# Tuning a minibinder against pericyclase pydY

Target, pericyclase pydY (possibly a single domain): MATPGNVTFKNTHDSWGMNWGLCDSSEQMLTMQGMPWIMRKLASWISVTVVIKTWTDPETGETRFLLQHNPPMGLPGMSEERALDYVPDELTVPNLGKLRVRTRWGTAKELDQLDKYLARGLEKGPHSMIHMMTEHLDIDAVTHQIFGYEEIDGTRYHVRRIVVRKGHEVARLRLVYNYLGPRAG

Starting binder, 65 residues: MTDQEQLRAIAEELIEDGATYEDAAYELGKFNLDSSFGSFDFVIWFVAGELGKILLDIIEELENQ

Co-folded model of the target and the binder:
Amino acid sequence: MATPGNVTFKNTHDSWGMNWGLCDSSEQMLTMQGMPWIMRKLASWISVTVVIKTWTDPETGETRFLLQHNPPMGLPGMSEERALDYVPDELTVPNLGKLRVRTRWGTAKELDQLDKYLARGLEKGPHSMIHMMTEHLDIDAVTHQIFGYEEIDGTRYHVRRIVVRKGHEVARLRLVYNYLGPRAG
Amino acid sequence: MTDQEQLRAIAEELIEDGATYEDAAYELGKFNLDSSFGSFDFVIWFVAGELGKILLDIIEELENQ
């Protein structure tokens, strides 16, 4: 289902599901990030429902970004909340190591300077793109993930454009999501 | 087809291709993730790891038939 034209990251509380037919393979990305082969075999059909909520923090004036993932088969959901201020948030994840995550509003100019794939085809303008940068410190890799909207064959989708860089190796992929409607509560 | 049926089909394909419980258990044993860590990159790893444990049980079952 198409994402309505009035849905942006200014004040959203909406949900999406993966469109497997339009998604690129994540195999190269996951291999570069160190995922074991048995888990990669499963990754191509894992379906996760995504909820995105954005609002302005009344105390700071910064936009806050809540990203919730609800996996299949009764597995527990996960959520993260970040300010769009590009301040690094460091965490250590068992078996993945030390990560440093930063999140900001994206602009075409800044994203094109990083990698021209990141903003390619995405809807431009205020509140249209969110840039999440994850440094995988133990393996010296960087993942750039752009949350955006893209028209594909006349239909507006939520998409993620992802570039993973590790040494001289680069993976580029697009994930495409179907709109599931507004989220109450 | 249910998610459980899909996992069983994957296990059967892997066994037909020569994979063993020992191979799968070794690879899966390299990771021990839990749901207390929230990040988009981490979610797919957690889900794949948990599904991997279920797949491992199915492989073991099929080997003992």

The target site combines a helical surface bearing W37, K41 and W45, strands carrying H69 and M78, and loops around M73 and N95. All structures and binding effects here are computed rather than measured, and may be mistaken.

Mutations always refer to the binder. Each design alters the baseline, the best design so far, and its mutations carry forward only if predicted binding improves.

## Design 1

Binder E13 grazes target K41, while binder E27 meets target W37 and binder L55 meets target I38 and L42. How do E13M, E27K and L55D change predicted affinity?

It falls sharply, and no reliable pose emerges. Aspartate plausibly suits that nonpolar patch poorly, though the mutations are not separated.

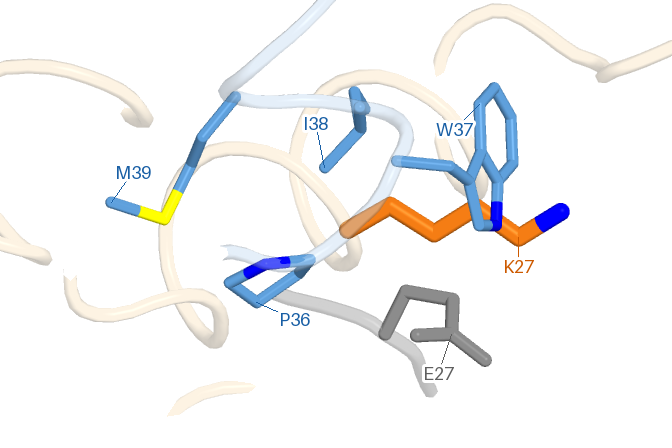
E27K, overlaid on the baseline pose, with the old side chain gray, the new one orange, and target P36, W37, I38 and M39 blue. The close-ups each come from a single predicted structure, whose polar contacts are dashed; the discussion ignores those that don't recur across predictions.

## Design 2

Binder V43, in helix 3, rests against target H69 and M78. What happens to predicted affinity with V43S?

It falls, leaving the pose uncertain. In this baseline, the smaller, polar serine may sacrifice useful packing.

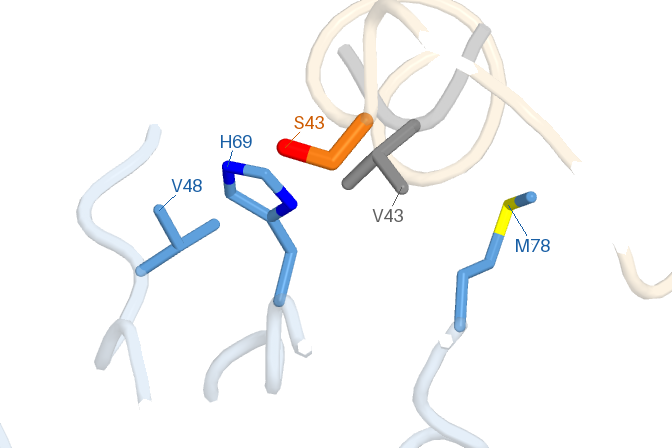
V43S beside target V48, H69 and M78.

## Design 3

Binder S39 brushes target E80. Binder F40 nestles among target L67, H69, Q145 and R160, and binder W45 against target Q33, G34, M35 and L96. Do S39K, F40N and W45M leave predicted binding increased, decreased or unchanged?

Decreased, with no dependable pose. Losing the broad aromatic surfaces is a likely cause.

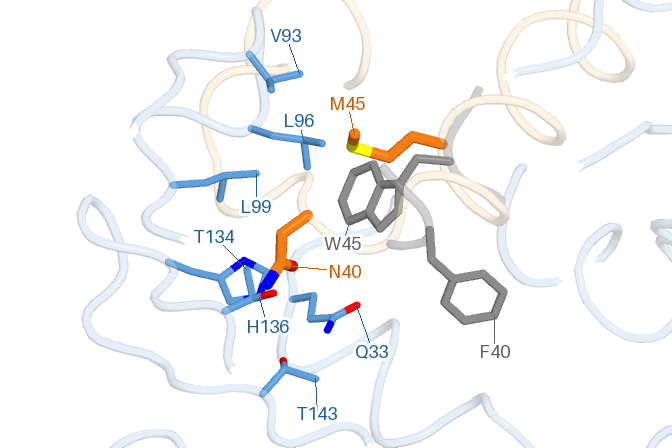
F40N and W45M, overlaid on the baseline pose, near target Q33, V93, L96 and H136.

## Design 4

V43T gives binder V43, which contacts target H69 and M78, a hydroxyl in place of a methyl. How does predicted affinity respond?

It falls, and the placement is unreliable. Threonine roughly preserves valine's shape, suggesting that polarity carries a cost in this baseline.

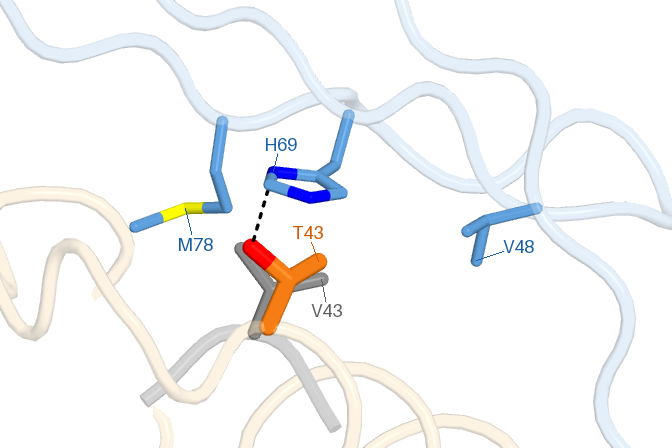
V43T beside target V48, H69 and M78.

## Design 5

Binder L55, in helix 3, lies against target I38 and L42. What happens when L55R is introduced?

Predicted affinity falls, with no settled pose. These hydrocarbon neighbors probably cannot compensate a charged group for the water it loses.

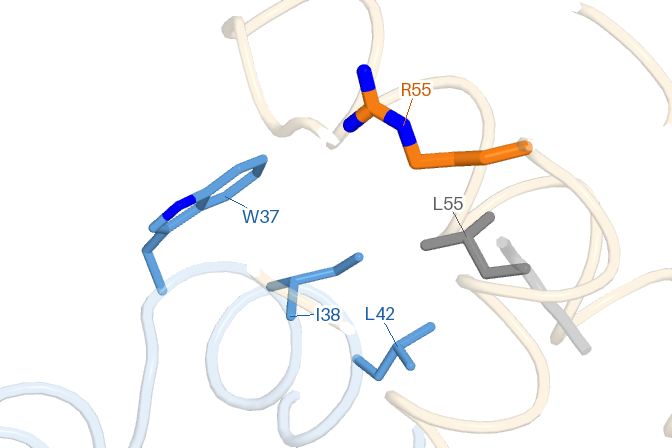
L55R, overlaid on the baseline pose, near target W37, I38 and L42.

## Design 6

Binder Q6 meets target W45, binder E13 skims target K41, and binder loop residue F37 covers target V93 and P94. How would you classify the effect of Q6Y, E13I and F37H?

Predicted binding decreases, and the pose is uncertain. Histidine may suit the nonpolar patch less than phenylalanine, but the helix 1 mutations could also contribute.

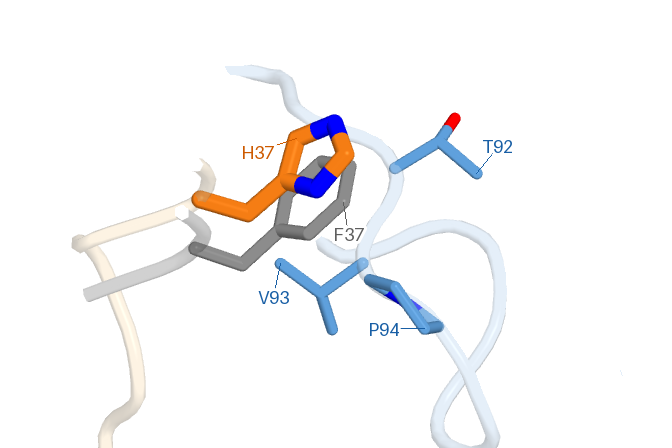
F37H beside target T92, V93 and P94.

## Design 7

Binder E13 grazes target K41, binder F40 occupies the pocket by target L67 and H69, and binder F46 meets target P76 and M78. What change follows E13Q, F40E and F46V?

Predicted affinity falls, without a trustworthy pose. Exchanging rings for a charge and a short branch probably strips packing from helix 3.

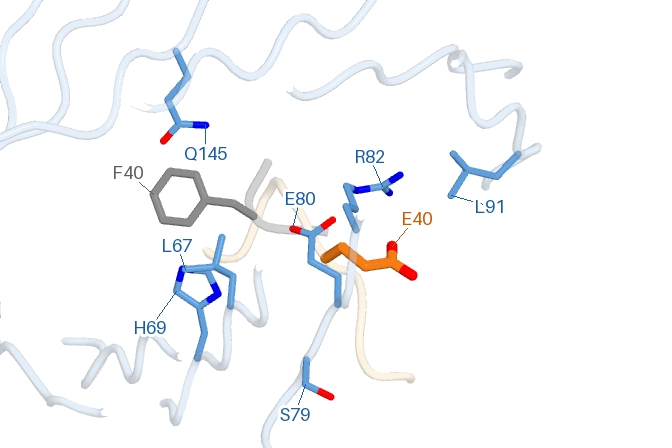
F40E, overlaid on the baseline pose, among target L67, H69, E80 and Q145.

## Design 8

Binder L7, in helix 1, touches target W45 and M73. What happens to predicted affinity with L7D?

It falls, and the binder cannot be placed reliably. A carboxylate is probably a poor partner for tryptophan and methionine.

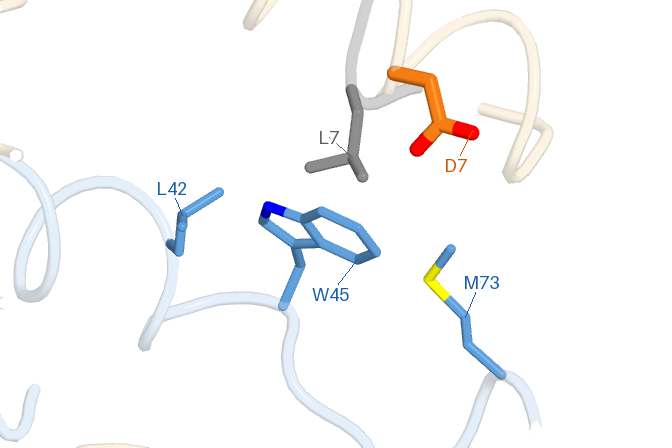
L7D, overlaid on the baseline pose, near target L42, W45 and M73.

## Design 9

Along helix 3, binder V43 meets target H69 and M78, binder V47 meets target I46 and P71, and binder I54 brushes target M73. Do V43S, V47S and I54K increase, decrease or preserve predicted binding?

They increase it greatly, and this becomes the baseline. Binder S43 retains target H69, binder S47 retains target I46 and P71, and binder K54 reaches target G74 and L75. Helix 1 contacts also rearrange, with binder Q6 and I10 meeting target M73.

Smaller side chains may let helix 3 settle while lysine's long chain reaches the loop. V43S alone is unfavorable, so its effect either depends on its companions or is outweighed by them.

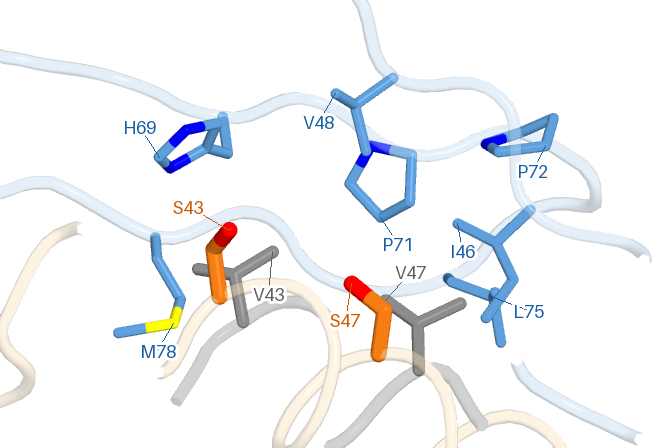
V47S and V43S near target I46, H69, P71 and M78.

## Design 10

Binder I44, in helix 3, fits against target L30, A43 and I46. How does I44L change predicted affinity?

It falls steeply. Leucine keeps target L30 but loses A43 and I46. Since the side chains are isomers, the position of the branch appears to matter.

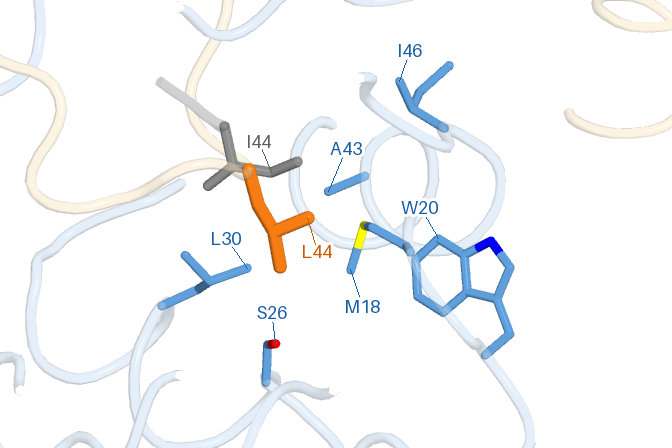
I44L near target L30, A43 and I46.

## Design 11

Binder F46 leans on target P76 and M78. What happens when F46W enlarges its ring system?

Predicted affinity falls sharply. Yet tryptophan adds contacts with target P71 and G77 and a hydrogen bond to the target P76 backbone. Binder Q6 and I10 lose target M73, so the bulk may disturb the fit elsewhere.

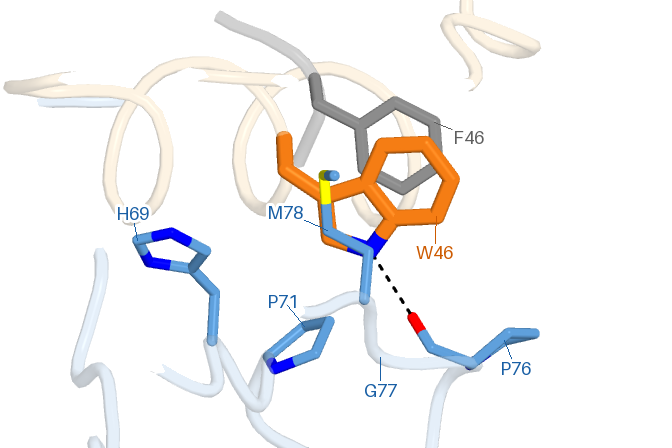
F46W near target P71, P76, G77 and M78.

## Design 12

Binder D17 forms a salt bridge with target K41, binder F40 sits by target L67 and H69, and binder F42 meets target M78, V93 and L96. How would you classify D17A, F40A and F42Y together?

Predicted binding is greatly decreased, with no credible pose. The lost charge pair, emptied pocket and hydroxyl among nonpolar neighbors could each contribute.

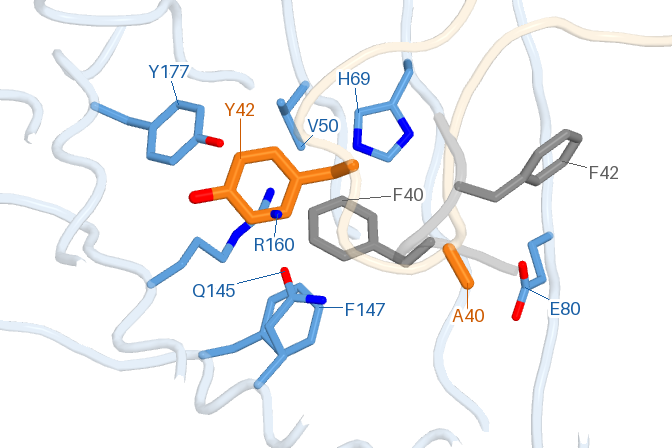
F42Y and F40A, overlaid on the baseline pose, near target H69, E80, Q145 and R160.

## Design 13

Binder A48, in helix 3, faces target A43. How does predicted affinity respond to A48W?

It drops a long way. Tryptophan instead meets target L42 and I46, the pose shifts, and binder W45 loses target Q33. The space seems too tight for an indole.

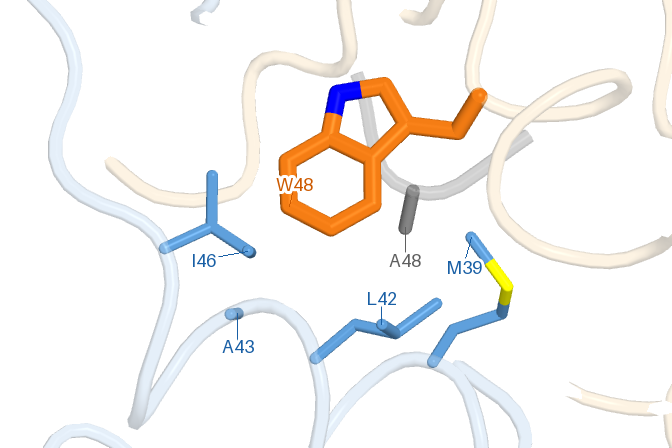
A48W among target M39, L42, A43 and I46.

## Design 14

Binder Q6, in helix 1, now rests on target M73. What happens to predicted affinity with Q6R?

It falls markedly, and no clear pose remains. Arginine's length or charge may fit poorly beside methionine.

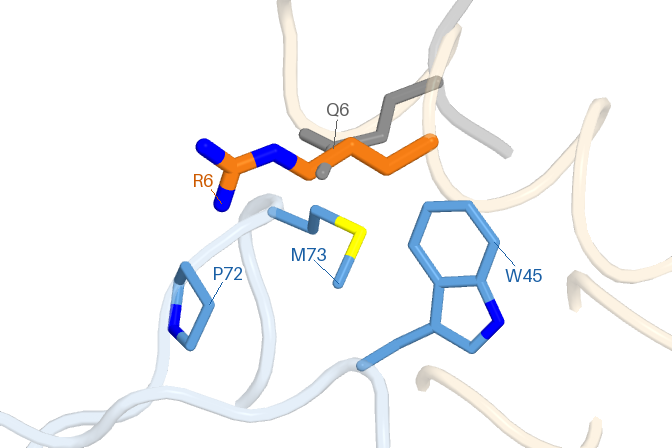
Q6R, overlaid on the baseline pose, near target W45, P72 and M73.

## Design 15

F46L removes the binder ring lying against target P76 and M78. Is predicted binding increased, decreased or unchanged?

Greatly decreased. Leucine makes no lasting contact with the target. With tryptophan also unfavorable, phenylalanine appears to offer the most suitable size and shape.

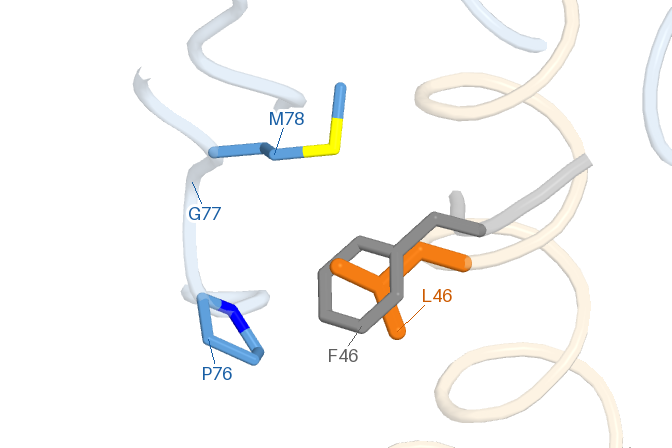
F46L beside target P76, G77 and M78.

## Design 16

In this baseline, binder L55 only skims target L42. What change in predicted affinity follows L55V?

It rises, making this the baseline. Valine still only skims target L42, but binder F31 gains target P36, binder F37 gains target P94, and binder G38 forms a backbone hydrogen bond with target R82. Local contacts do not explain the gain, though a shorter nonpolar side chain may ease the overall fit.

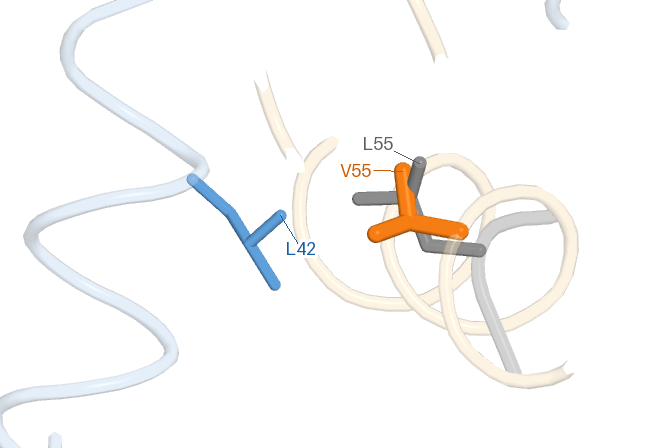
L55V beside target L42.

## Design 17

Binder loop residue A19 touches target W37 and I38, binder L33 touches target L96, and binder E50 touches target P76. What happens with A19I, L33M and E50L?

Predicted affinity falls. Binder I19 loses target I38, binder M33 has no consistent partner, and binder L50 keeps target P76. Poorer packing by the binder's loops may be responsible.

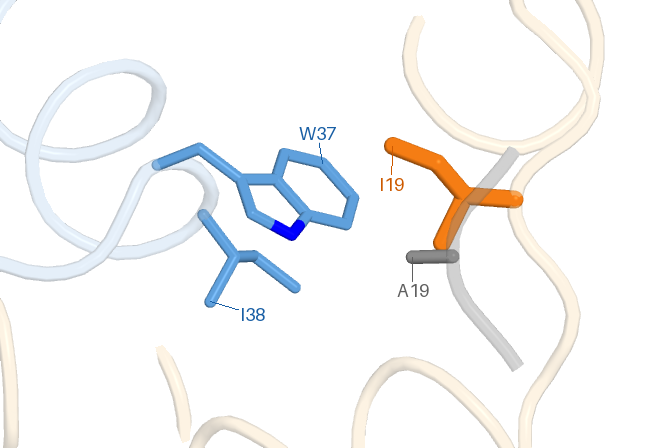
A19I beside target W37 and I38.

## Design 18

Binder A9 grazes target W45, binder F31 meets target P36, M39, N95 and L96, and binder G38 makes a backbone hydrogen bond with target R82. How would you classify A9L, F31V and G38H together?

Predicted binding is about unchanged, so the baseline stays. Binder L9 remains peripheral, binder V31 keeps only target M39 and N95, and binder H38 hydrogen-bonds to the target S79 backbone. Gains and losses may cancel.

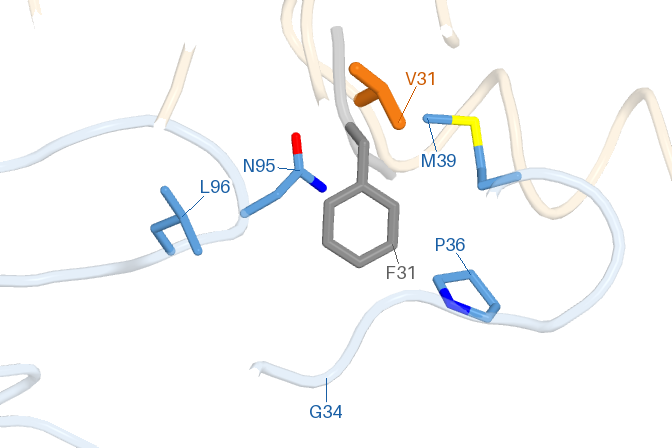
F31V near target P36, M39, N95 and L96.

## What the target wants

Design 16 is best overall, carrying V43S, V47S, I54K and L55V. It is confidently modelled and predicted to bind far better than the start.

Its sequence: MTDQEQLRAIAEELIEDGATYEDAAYELGKFNLDSSFGSFDFSIWFSAGELGKKVLDIIEELENQ

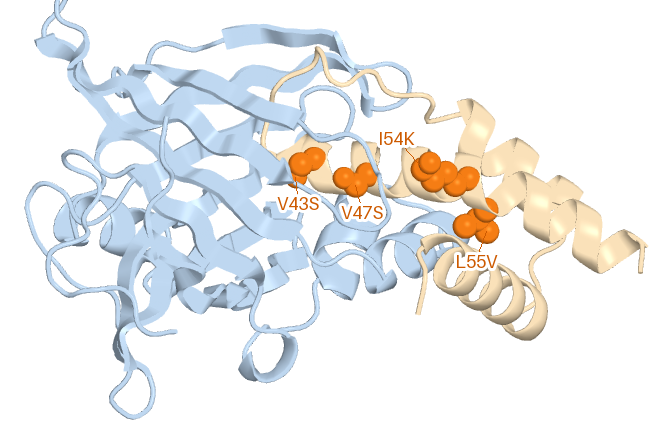
The final complex, with the target pale blue, the binder pale orange and side chains differing from the start as orange spheres.

The predictions favor a closely fitted helix 3. Its aromatic residues are F40 in the pocket by target H69, F42 and W45 by target L96, and F46 against target P76 and M78. Single mutations support phenylalanine at binder position 46, isoleucine at 44, little bulk at 48 and a compact nonpolar residue at 55. Evidence for the other rings comes from combined mutations, and serines at 43 and 47 with lysine at 54 are favored only as a set.

In the final model, binder helix 1 covers target W45 and M73, while its acidic E13 and D17 pair with target K41. The predictions discourage new charges at binder positions 6, 7 and 55, removing the helix 3 rings, and adding bulk merely to gain contacts.